Computed redesign of a minibinder against a bacterial kinase, one trial at a time

The target is a kinase from bacteria, and the sequence shown may be only one domain of it.

Target sequence: MEAVILIGIQASGKSSFCRDRFYNTHIRINLDMLKTRHREAILVQACLDAQQRFVVDNTNPTPADRARYILPAKENRFRVVGYYFQSVVEDCKRRNAQRQGKQVIPVPGILATHKKLVLPRWDEGFDALYYVKMGANYSFIVKEWNQYSKG

The binder is an 81-residue minibinder, and its starting sequence was the first baseline.

Starting binder: DDDDDDDDDDGEDPADDIADIAEALYGQALENYNPDAPLALAKKLMKAYAREFADEEDEPEVREELERMREIVRKLRELIR

Folding the sequences together gives this model.
């Protein structure tokens, strides 16, 4: 079974990538949807108990944020896969400004998340790590975590 | 969004949390147009809740929550059919 951890600031493409790759096969775990960490933990545990693949579509900027999912997933013998999304503030601010209405995130929130952002490391417990950037026409370029593996 | 909050107490009762999770699964199924996994998980949560609170079946809160969850499961089934 697979636990996918998405990593990146707001408007870095995580939710769109999740929709493209995981909507048919994975339960989406998203704190904005669930409102509380308590509900999030219940849903994560339900996925683990059911042997249900899931994707954590949160910003997950720090190792502590990611450990919330990695540790219980590893204990339950899930394969842990990380996707780090290119988090260039100027690009994300531009994409965020193009959002509709209430979906627009205040820029200070993007900046605060970027300030916290720590690149993922293999010693966090990932079985696979990828680097993702948005290409032309809402496409995604996905590369193996070669350039960041020296960490 | 999704900065660390230690514990937001939106519900006072674990039963409320489980039905709210099931509602979120229904919302996800509407967006994902694939309700199979959300439906399966919502049914599992409902069964686990019913087992856990079997001795409290007479409690109005437990009855109401089970009915809320059954309605959510019914709505998820409609998305498949």

Every structure and every outcome below is a computer prediction of binding, scored by a model and not measured at the bench. Whether any of these designs really binds is unknown.

In the starting model, two binder helices and the loop between them covered three kinds of target surface. Binder Asp17 and Asp20, on the first helix, formed salt bridges with target Arg39. Binder Ile21, Leu25 and Leu41 packed against a greasy patch that included target Ile27, Ile42, Leu43 and Ala46. Near the loop, the side chains of binder Gln28 and Asn34 hydrogen-bonded to the backbone of target Arg28 and Asn24. Each trial changed one or more binder residues and was compared with the baseline, the best design so far.

Trial 1 made the replacements Y33E/K44Q, and the pair ranked better than the baseline. Binder Tyr33, in the loop, had made only marginal contact with target Asn24, and Glu33 made no lasting contact at all. On the second helix, Lys44 had packed against target Ala50, whereas the side chain of Gln44 hydrogen-bonded to the backbone of target Ala46. Binder Leu41 also gained contact with target Cys47. The new hydrogen bond may have helped, but the two replacements were not tested apart. Both joined the baseline.

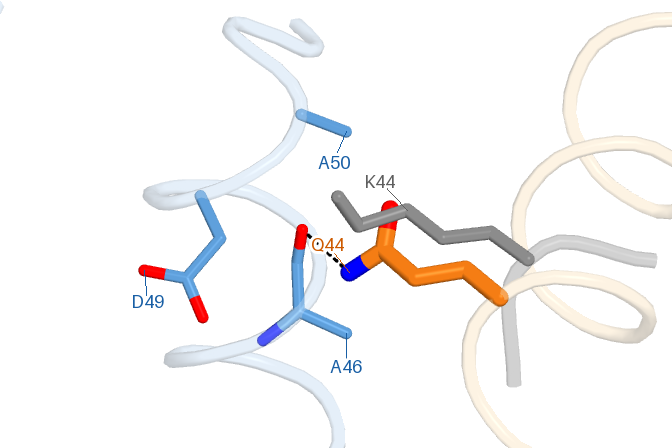
K44Q on the binder's second helix, with the old side chain in gray, the new one in orange and target Ala46, Asp49 and Ala50 in blue. Throughout, dashed lines are the polar contacts of just the one model drawn; only those that persist from model to model count as bonds in the text.

Trial 2 tried D4I in the binder's leading loop, and the result was level with the baseline. Asp4 had formed a salt bridge with target Arg37; Ile4 touched nothing steadily, and the binder settled in a somewhat different pose. The lost charge pair apparently mattered little to the prediction. The baseline kept Asp4.

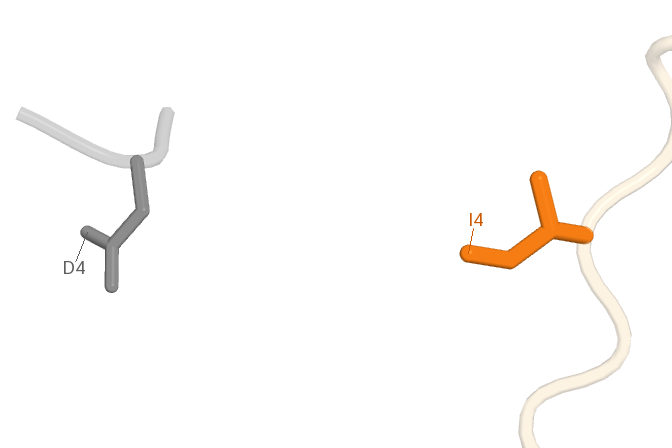
D4I in the binder's leading loop, with the old binder laid onto the new pose and no target residue close enough to be drawn.

Trial 3 returned to position 44 with Q44L, which ranked far worse. The Gln44 side chain had been hydrogen-bonding to the backbone of target Ala46. With Leu44 the model could not place the binder with confidence, so there were no new contacts to read. Leucine's side chain cannot hydrogen-bond, which is a likely reason for the drop. Gln44 stayed.

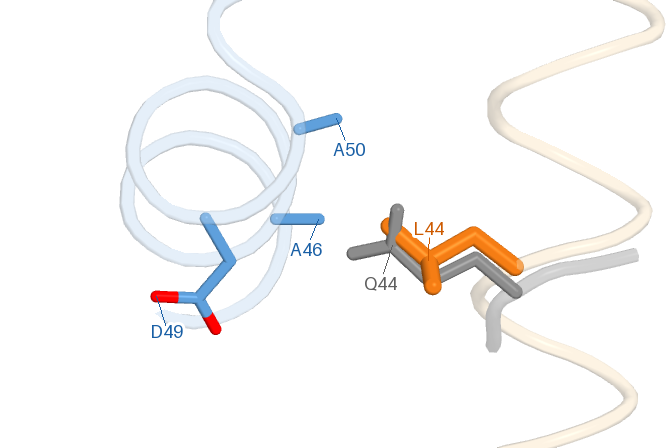
Q44L on the binder's second helix, beside target Ala46, Asp49 and Ala50.

Trial 4 combined D17L/I21M on the first helix and was far inferior by the score. Asp17 had held target Arg39 through a salt bridge, while Ile21 had packed on target Arg39, Ile42 and Leu43. No reliable pose came back for the double variant. An uncharged leucine cannot pair with arginine, which probably hurt, but the share due to Met21 is unknown. Neither replacement was kept.

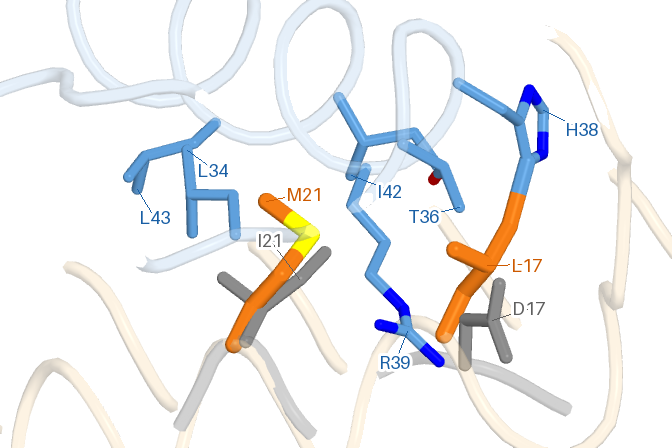
D17L and I21M on the binder's first helix, facing target Leu34, Thr36, His38, Arg39, Ile42 and Leu43.

Trial 5 placed a large aromatic on the second helix with A37F, and it ranked far worse. Ala37 had made a small contact with target Ile27. The model found no trustworthy placement for the Phe37 variant, perhaps because a bulky, rigid ring does not fit at this spot. Ala37 remained in the baseline.

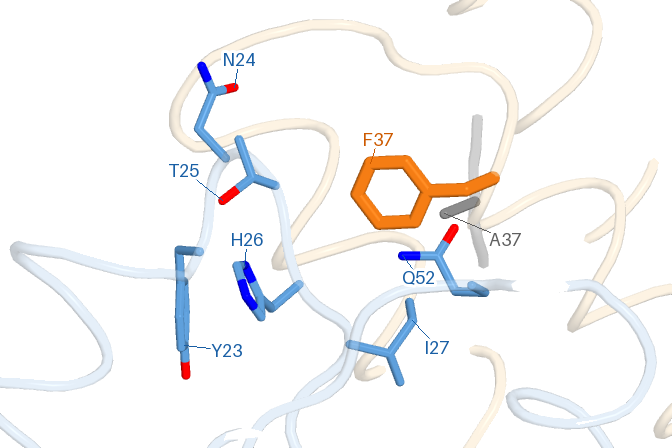
A37F on the binder's second helix, near target Tyr23, Asn24, Thr25, His26, Ile27 and Gln52.

Trial 6 exchanged one acid for another, D17E, and matched the baseline. Glu17 packed on target Arg39 and kept the salt bridge with it, just as Asp17 had. The preserved negative charge plausibly explains the even result, the extra length bringing no visible gain. Asp17 was retained.

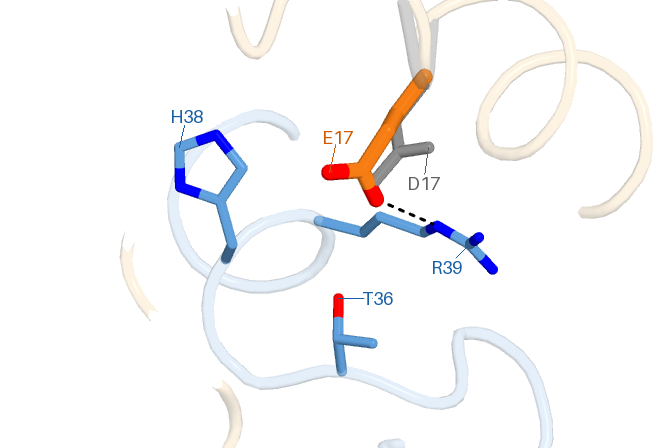
D17E on the binder's first helix, with target Thr36, His38 and Arg39.

Trial 7 tested a smaller greasy side chain at position 37, A37V, and it too ranked far worse. Once more the contact between Ala37 and target Ile27 gave way to an unreliable pose. Valine is only modestly larger than alanine, so bulk alone is not an obvious explanation, and the contacts offer no other. Ala37 stayed in place.

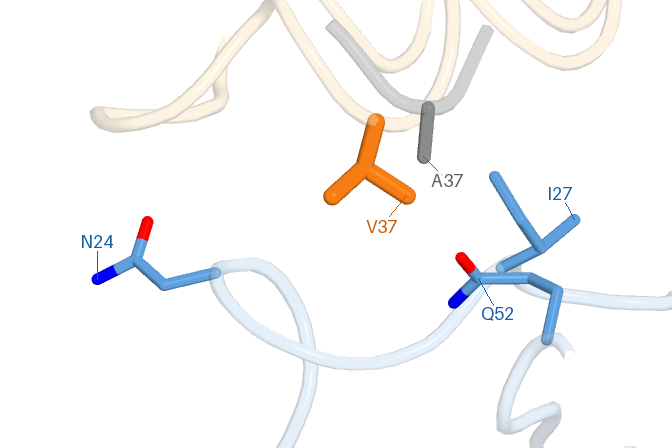
A37V on the binder's second helix, with target Asn24, Ile27 and Gln52.

Trial 8 moved one turn along the same helix with L41I, which came out even with the baseline. Leu41 had packed on target Ile27, Ala46 and Cys47. Ile41 kept the first two, lost Cys47 and gained Gln52. The two side chains are equally greasy and alike in size, which fits a tie. Leu41 was kept.

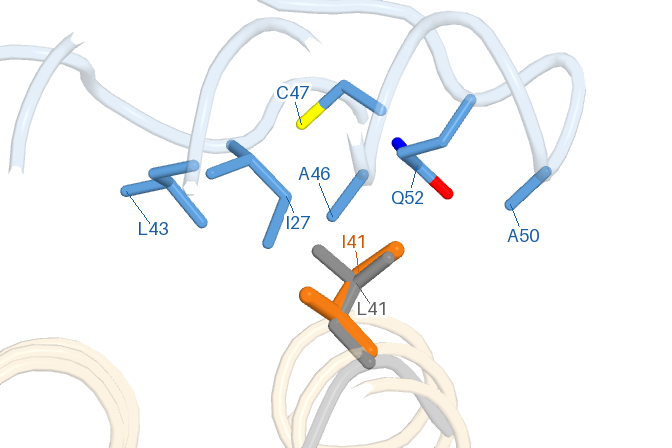
L41I on the binder's second helix, among target Ile27, Leu43, Ala46, Cys47, Ala50 and Gln52.

Trial 9 made a different replacement there, L41M, and it was superior by the score. Met41 packed on target Leu43, Ala46, Cys47 and Gln52, though no longer steadily on Ile27. Elsewhere, the Gln28 side chain gained hydrogen bonds to the backbone of target Tyr23 and His26, while Asn32 lost its packing on Tyr23 and Asn34 its hydrogen bond to the backbone of Asn24. Methionine's longer, flexible side chain may suit this patch better than leucine or isoleucine. L41M entered the baseline.

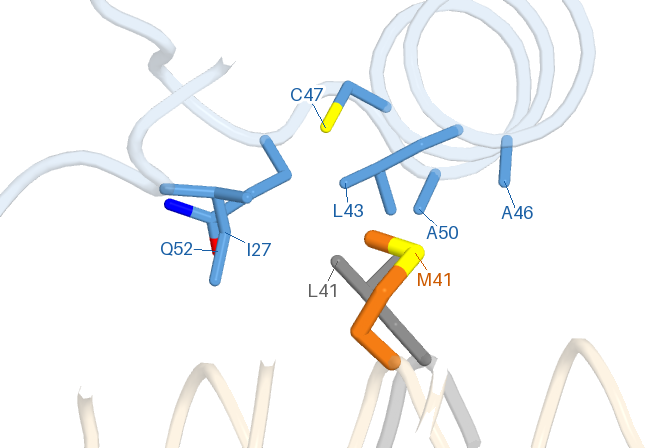
L41M on the binder's second helix, among target Ile27, Leu43, Ala46, Cys47, Ala50 and Gln52.

Trial 10 shortened a polar loop residue with N32S, and the variant ranked better. The Asn32 side chain had hydrogen-bonded to target Asn24 and to the backbone of Tyr23; Ser32 only packed on Tyr23. The pose shifted, with binder Asn34 now packing on target Asn24 and Ala37 on Ile27. Local contacts do not explain the gain, since hydrogen bonds were lost at the changed residue. Ser32 was carried forward.

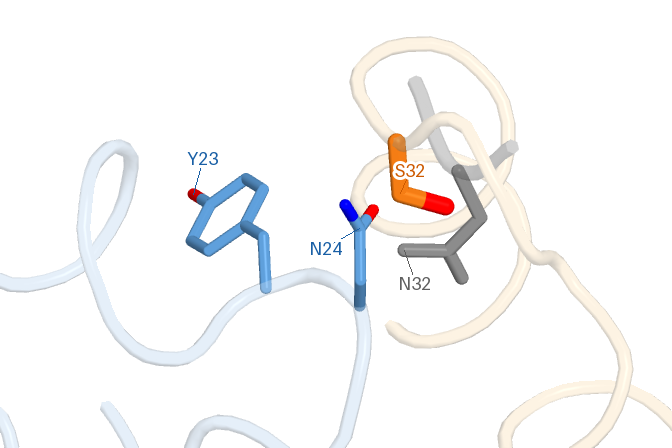
N32S in the loop between the binder's helices, with target Tyr23 and Asn24.

Trial 11 came back to position 37 with A37M, this time on a baseline that already held Met41 and Ser32, and it ranked better. Where Ala37 had reached only target Ile27, Met37 packed on Asn24, Thr25, His26, Ile27 and Gln52. The pose shifted again: Ser32 hydrogen-bonded to target Asn24, the Asn34 side chain did so to that residue's backbone, and Pro38 lost its contact with Ile27. A long, unbranched, flexible side chain may fit where phenylalanine and valine did not, although the altered background could also have played a part. Met37 was adopted.

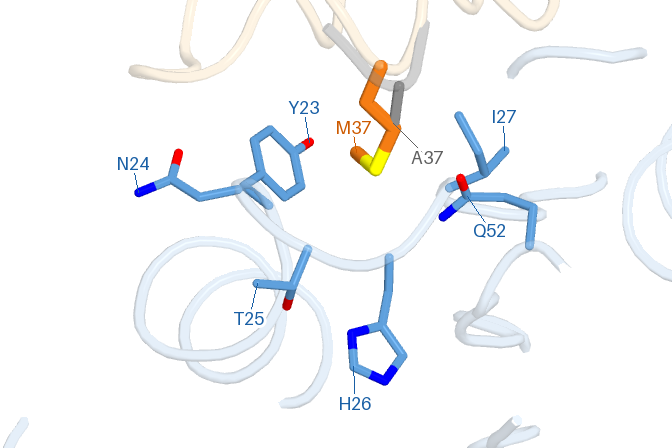
A37M on the binder's second helix, with target Tyr23, Asn24, Thr25, His26, Ile27 and Gln52.

Trial 12 changed the leading loop with D5H and left the ranking essentially unchanged. Asp5 had only brushed target Gln10, and His5 formed no lasting contact, even as the pose moved. A residue with so little contact had little to lose. Asp5 stayed.

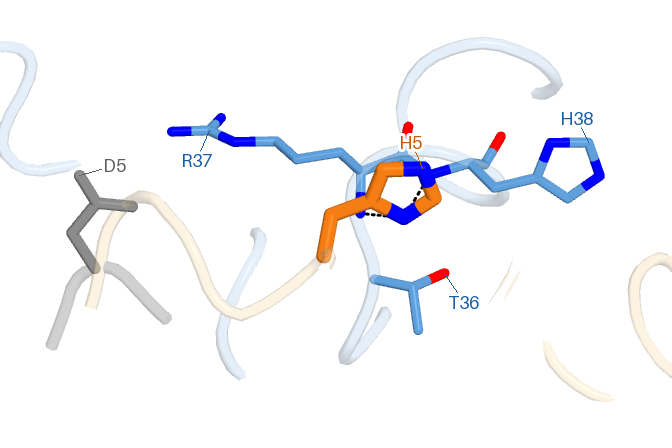
D5H in the binder's leading loop, with the old binder laid onto the new pose and target Thr36, Arg37 and His38 drawn.

Trial 13 made three replacements together, D1W/D3Q/Q28W, and ranked far worse. Asp1 and Asp3 had made only fleeting contacts with the target. Gln28 had done much more: its side chain hydrogen-bonded to the backbone of target Tyr23, His26 and Arg28. The variant had no dependable pose. Tryptophan is bulky and cannot replace all of glutamine's hydrogen bonds, a plausible cause, but the trio was never separated. None was kept.

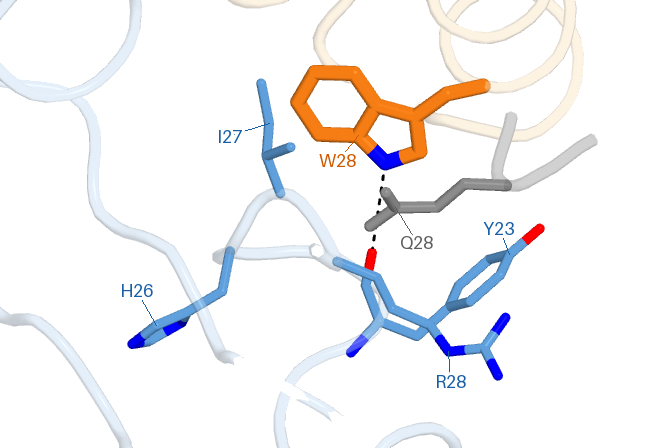
Q28W on the binder's first helix, with target Tyr23, His26, Ile27 and Arg28.

Trial 14 tested position 3 alone with D3F, which tied with the baseline. Asp3's slight contacts with target Gln10, Ser15, Thr59 and Arg99 vanished, and Phe3 found no steady partner. In the shifted pose, binder Asp17 hydrogen-bonded to target His38, Leu25 packed on Leu43 and Leu45 on Ala46, yet the score did not improve. Asp3 was retained.

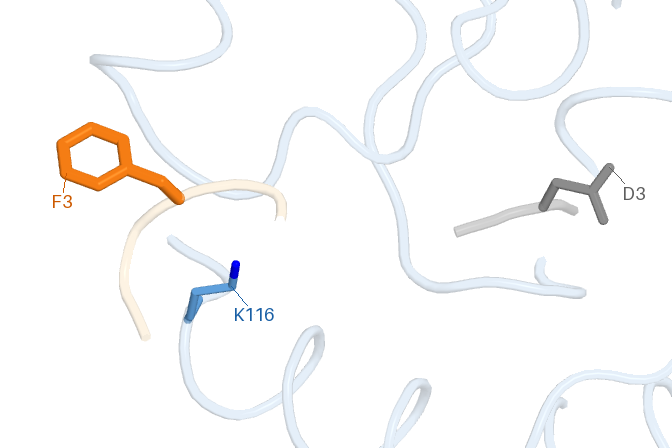
D3F in the binder's leading loop, with the old binder laid onto the new pose and target Lys116 drawn.

Trial 15 paired E33L/P38M and again ranked about the same. The backbone of residue 33 hydrogen-bonded to target Asn24 before and after, and Leu33 added packing on that residue. Met38 made only faint contact with target Tyr23 and Ile27, while Met37 lost its contact with Asn24. Small gains and losses may have cancelled. Glu33 and Pro38 stayed.

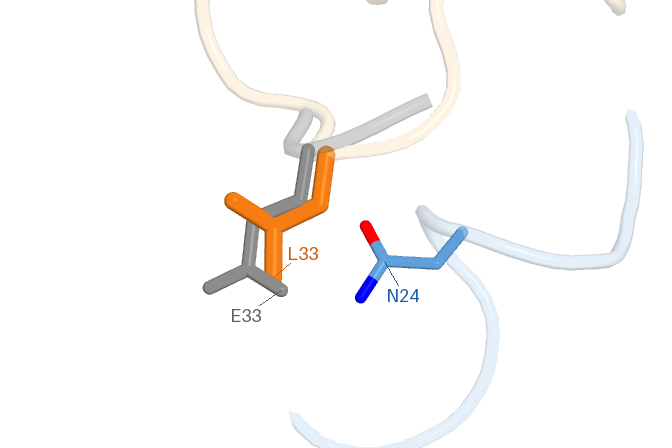
E33L in the loop between the binder's helices, beside target Asn24.

Trial 16 made three replacements away from the contact surface, D8G/D10S/E52R, and the set ranked better. None of these residues touched the target steadily before or after, though the pose shifted. The contacts therefore do not explain the improvement, nor can it be assigned to any one of the three. All were carried forward.

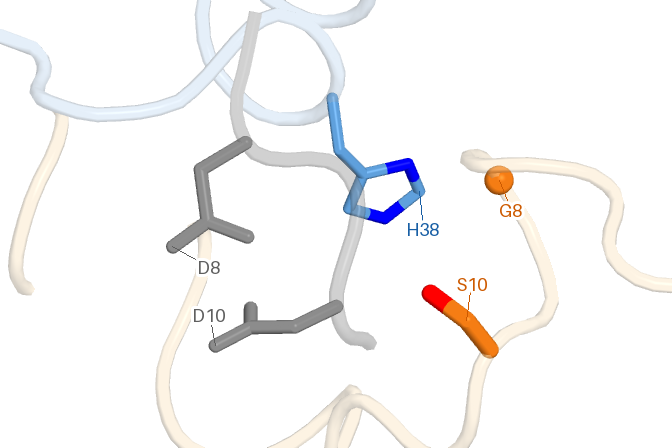
D8G and D10S in the binder's leading loop, with the old binder laid onto the new pose and target His38 drawn.

Trial 17 replaced an acid on the first helix, D20Y, and ranked far worse. Asp20 had packed on target Arg39 and formed a salt bridge with it. Tyr20 still packed on Arg39 and added Leu34 and Lys35, but the salt bridge was gone. Extra contact apparently did not repay the lost negative charge. Asp20 was kept.

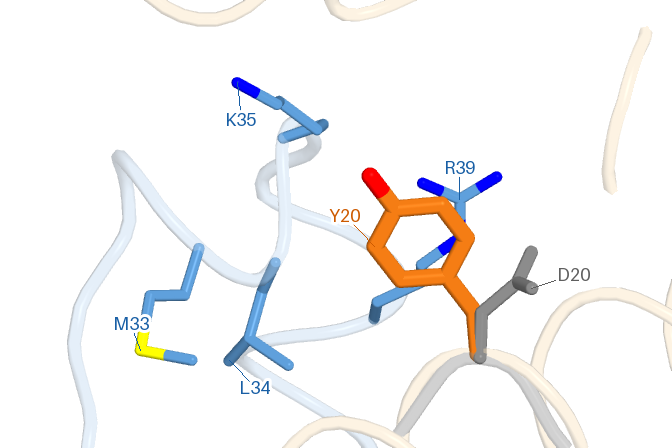
D20Y on the binder's first helix, with target Met33, Leu34, Lys35 and Arg39.

Trial 18 combined I21R/E33S and was far inferior by the score. Ile21 had packed on target Leu34, Arg39, Ile42 and Leu43, and the backbone of Glu33 had hydrogen-bonded to Asn24. No confident placement emerged. A positive charge set among greasy residues and close to target Arg39 is a likely problem, though the effect of Ser33 was not isolated. Both replacements were dropped.

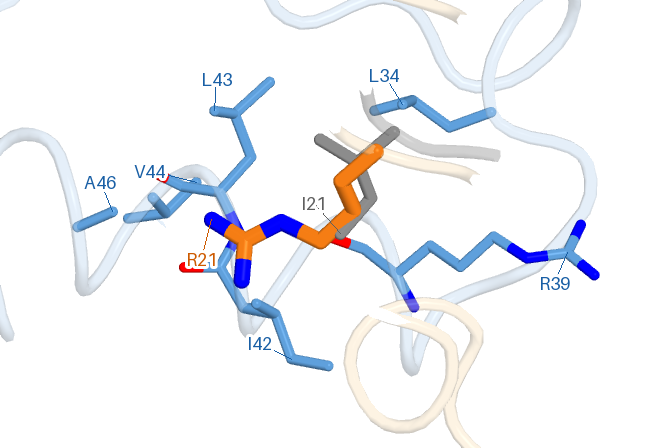
I21R on the binder's first helix, with the variant laid onto the earlier design's pose and target Leu34, Arg39, Ile42, Leu43, Val44 and Ala46 drawn.

The best design overall was therefore the one from trial 16, carrying Y33E, K44Q, L41M, N32S, A37M, D8G, D10S and E52R. It ranked far better than the starting binder, and its predicted interface was confident.

Final binder: DDDDDDDGDSGEDPADDIADIAEALYGQALESENPDMPLAMAKQLMKAYARRFADEEDEPEVREELERMREIVRKLRELIR

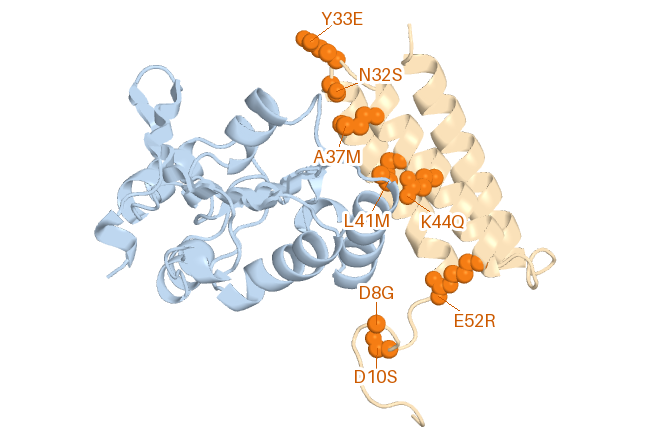
The whole final complex, with the target in pale blue, the binder in pale orange and the side chains that differ from the start as orange spheres.

Taken together, the predictions favor a binder that meets each part of this target with matching chemistry. Target Arg39 wants negative charge: position 17 accepted either acid, and tyrosine at position 20 fared badly even while touching the arginine. The greasy patch around target Ile27, Leu43, Ala46 and Cys47 favors flexible methionine at positions 37 and 41. Position 37 is the more demanding, since phenylalanine and valine both failed there on earlier baselines, while position 41 also tolerated leucine and isoleucine. Ile21 looks best left greasy, though both of its replacements were tested alongside others.

The exposed backbone of the target calls for polar side chains that can hydrogen-bond. Gln44 is the clearest case, because leucine alone undid the prediction. Gln28 appears to play a similar role near target Tyr23 and His26, with the caution that its replacement came in a group of three. Serine was preferred to asparagine at position 32 for reasons the contacts do not show. Position 33 can probably vary, as its contact with target Asn24 comes from the backbone. In the leading loop, single changes at positions 3, 4 and 5 made little difference, yet the trio at positions 8, 10 and 52 helped without touching the target, so residues outside the interface still deserve testing. What the predictions disfavor most is losing the acids facing Arg39, putting a greasy side chain at position 44, or forcing a rigid or branched one into position 37.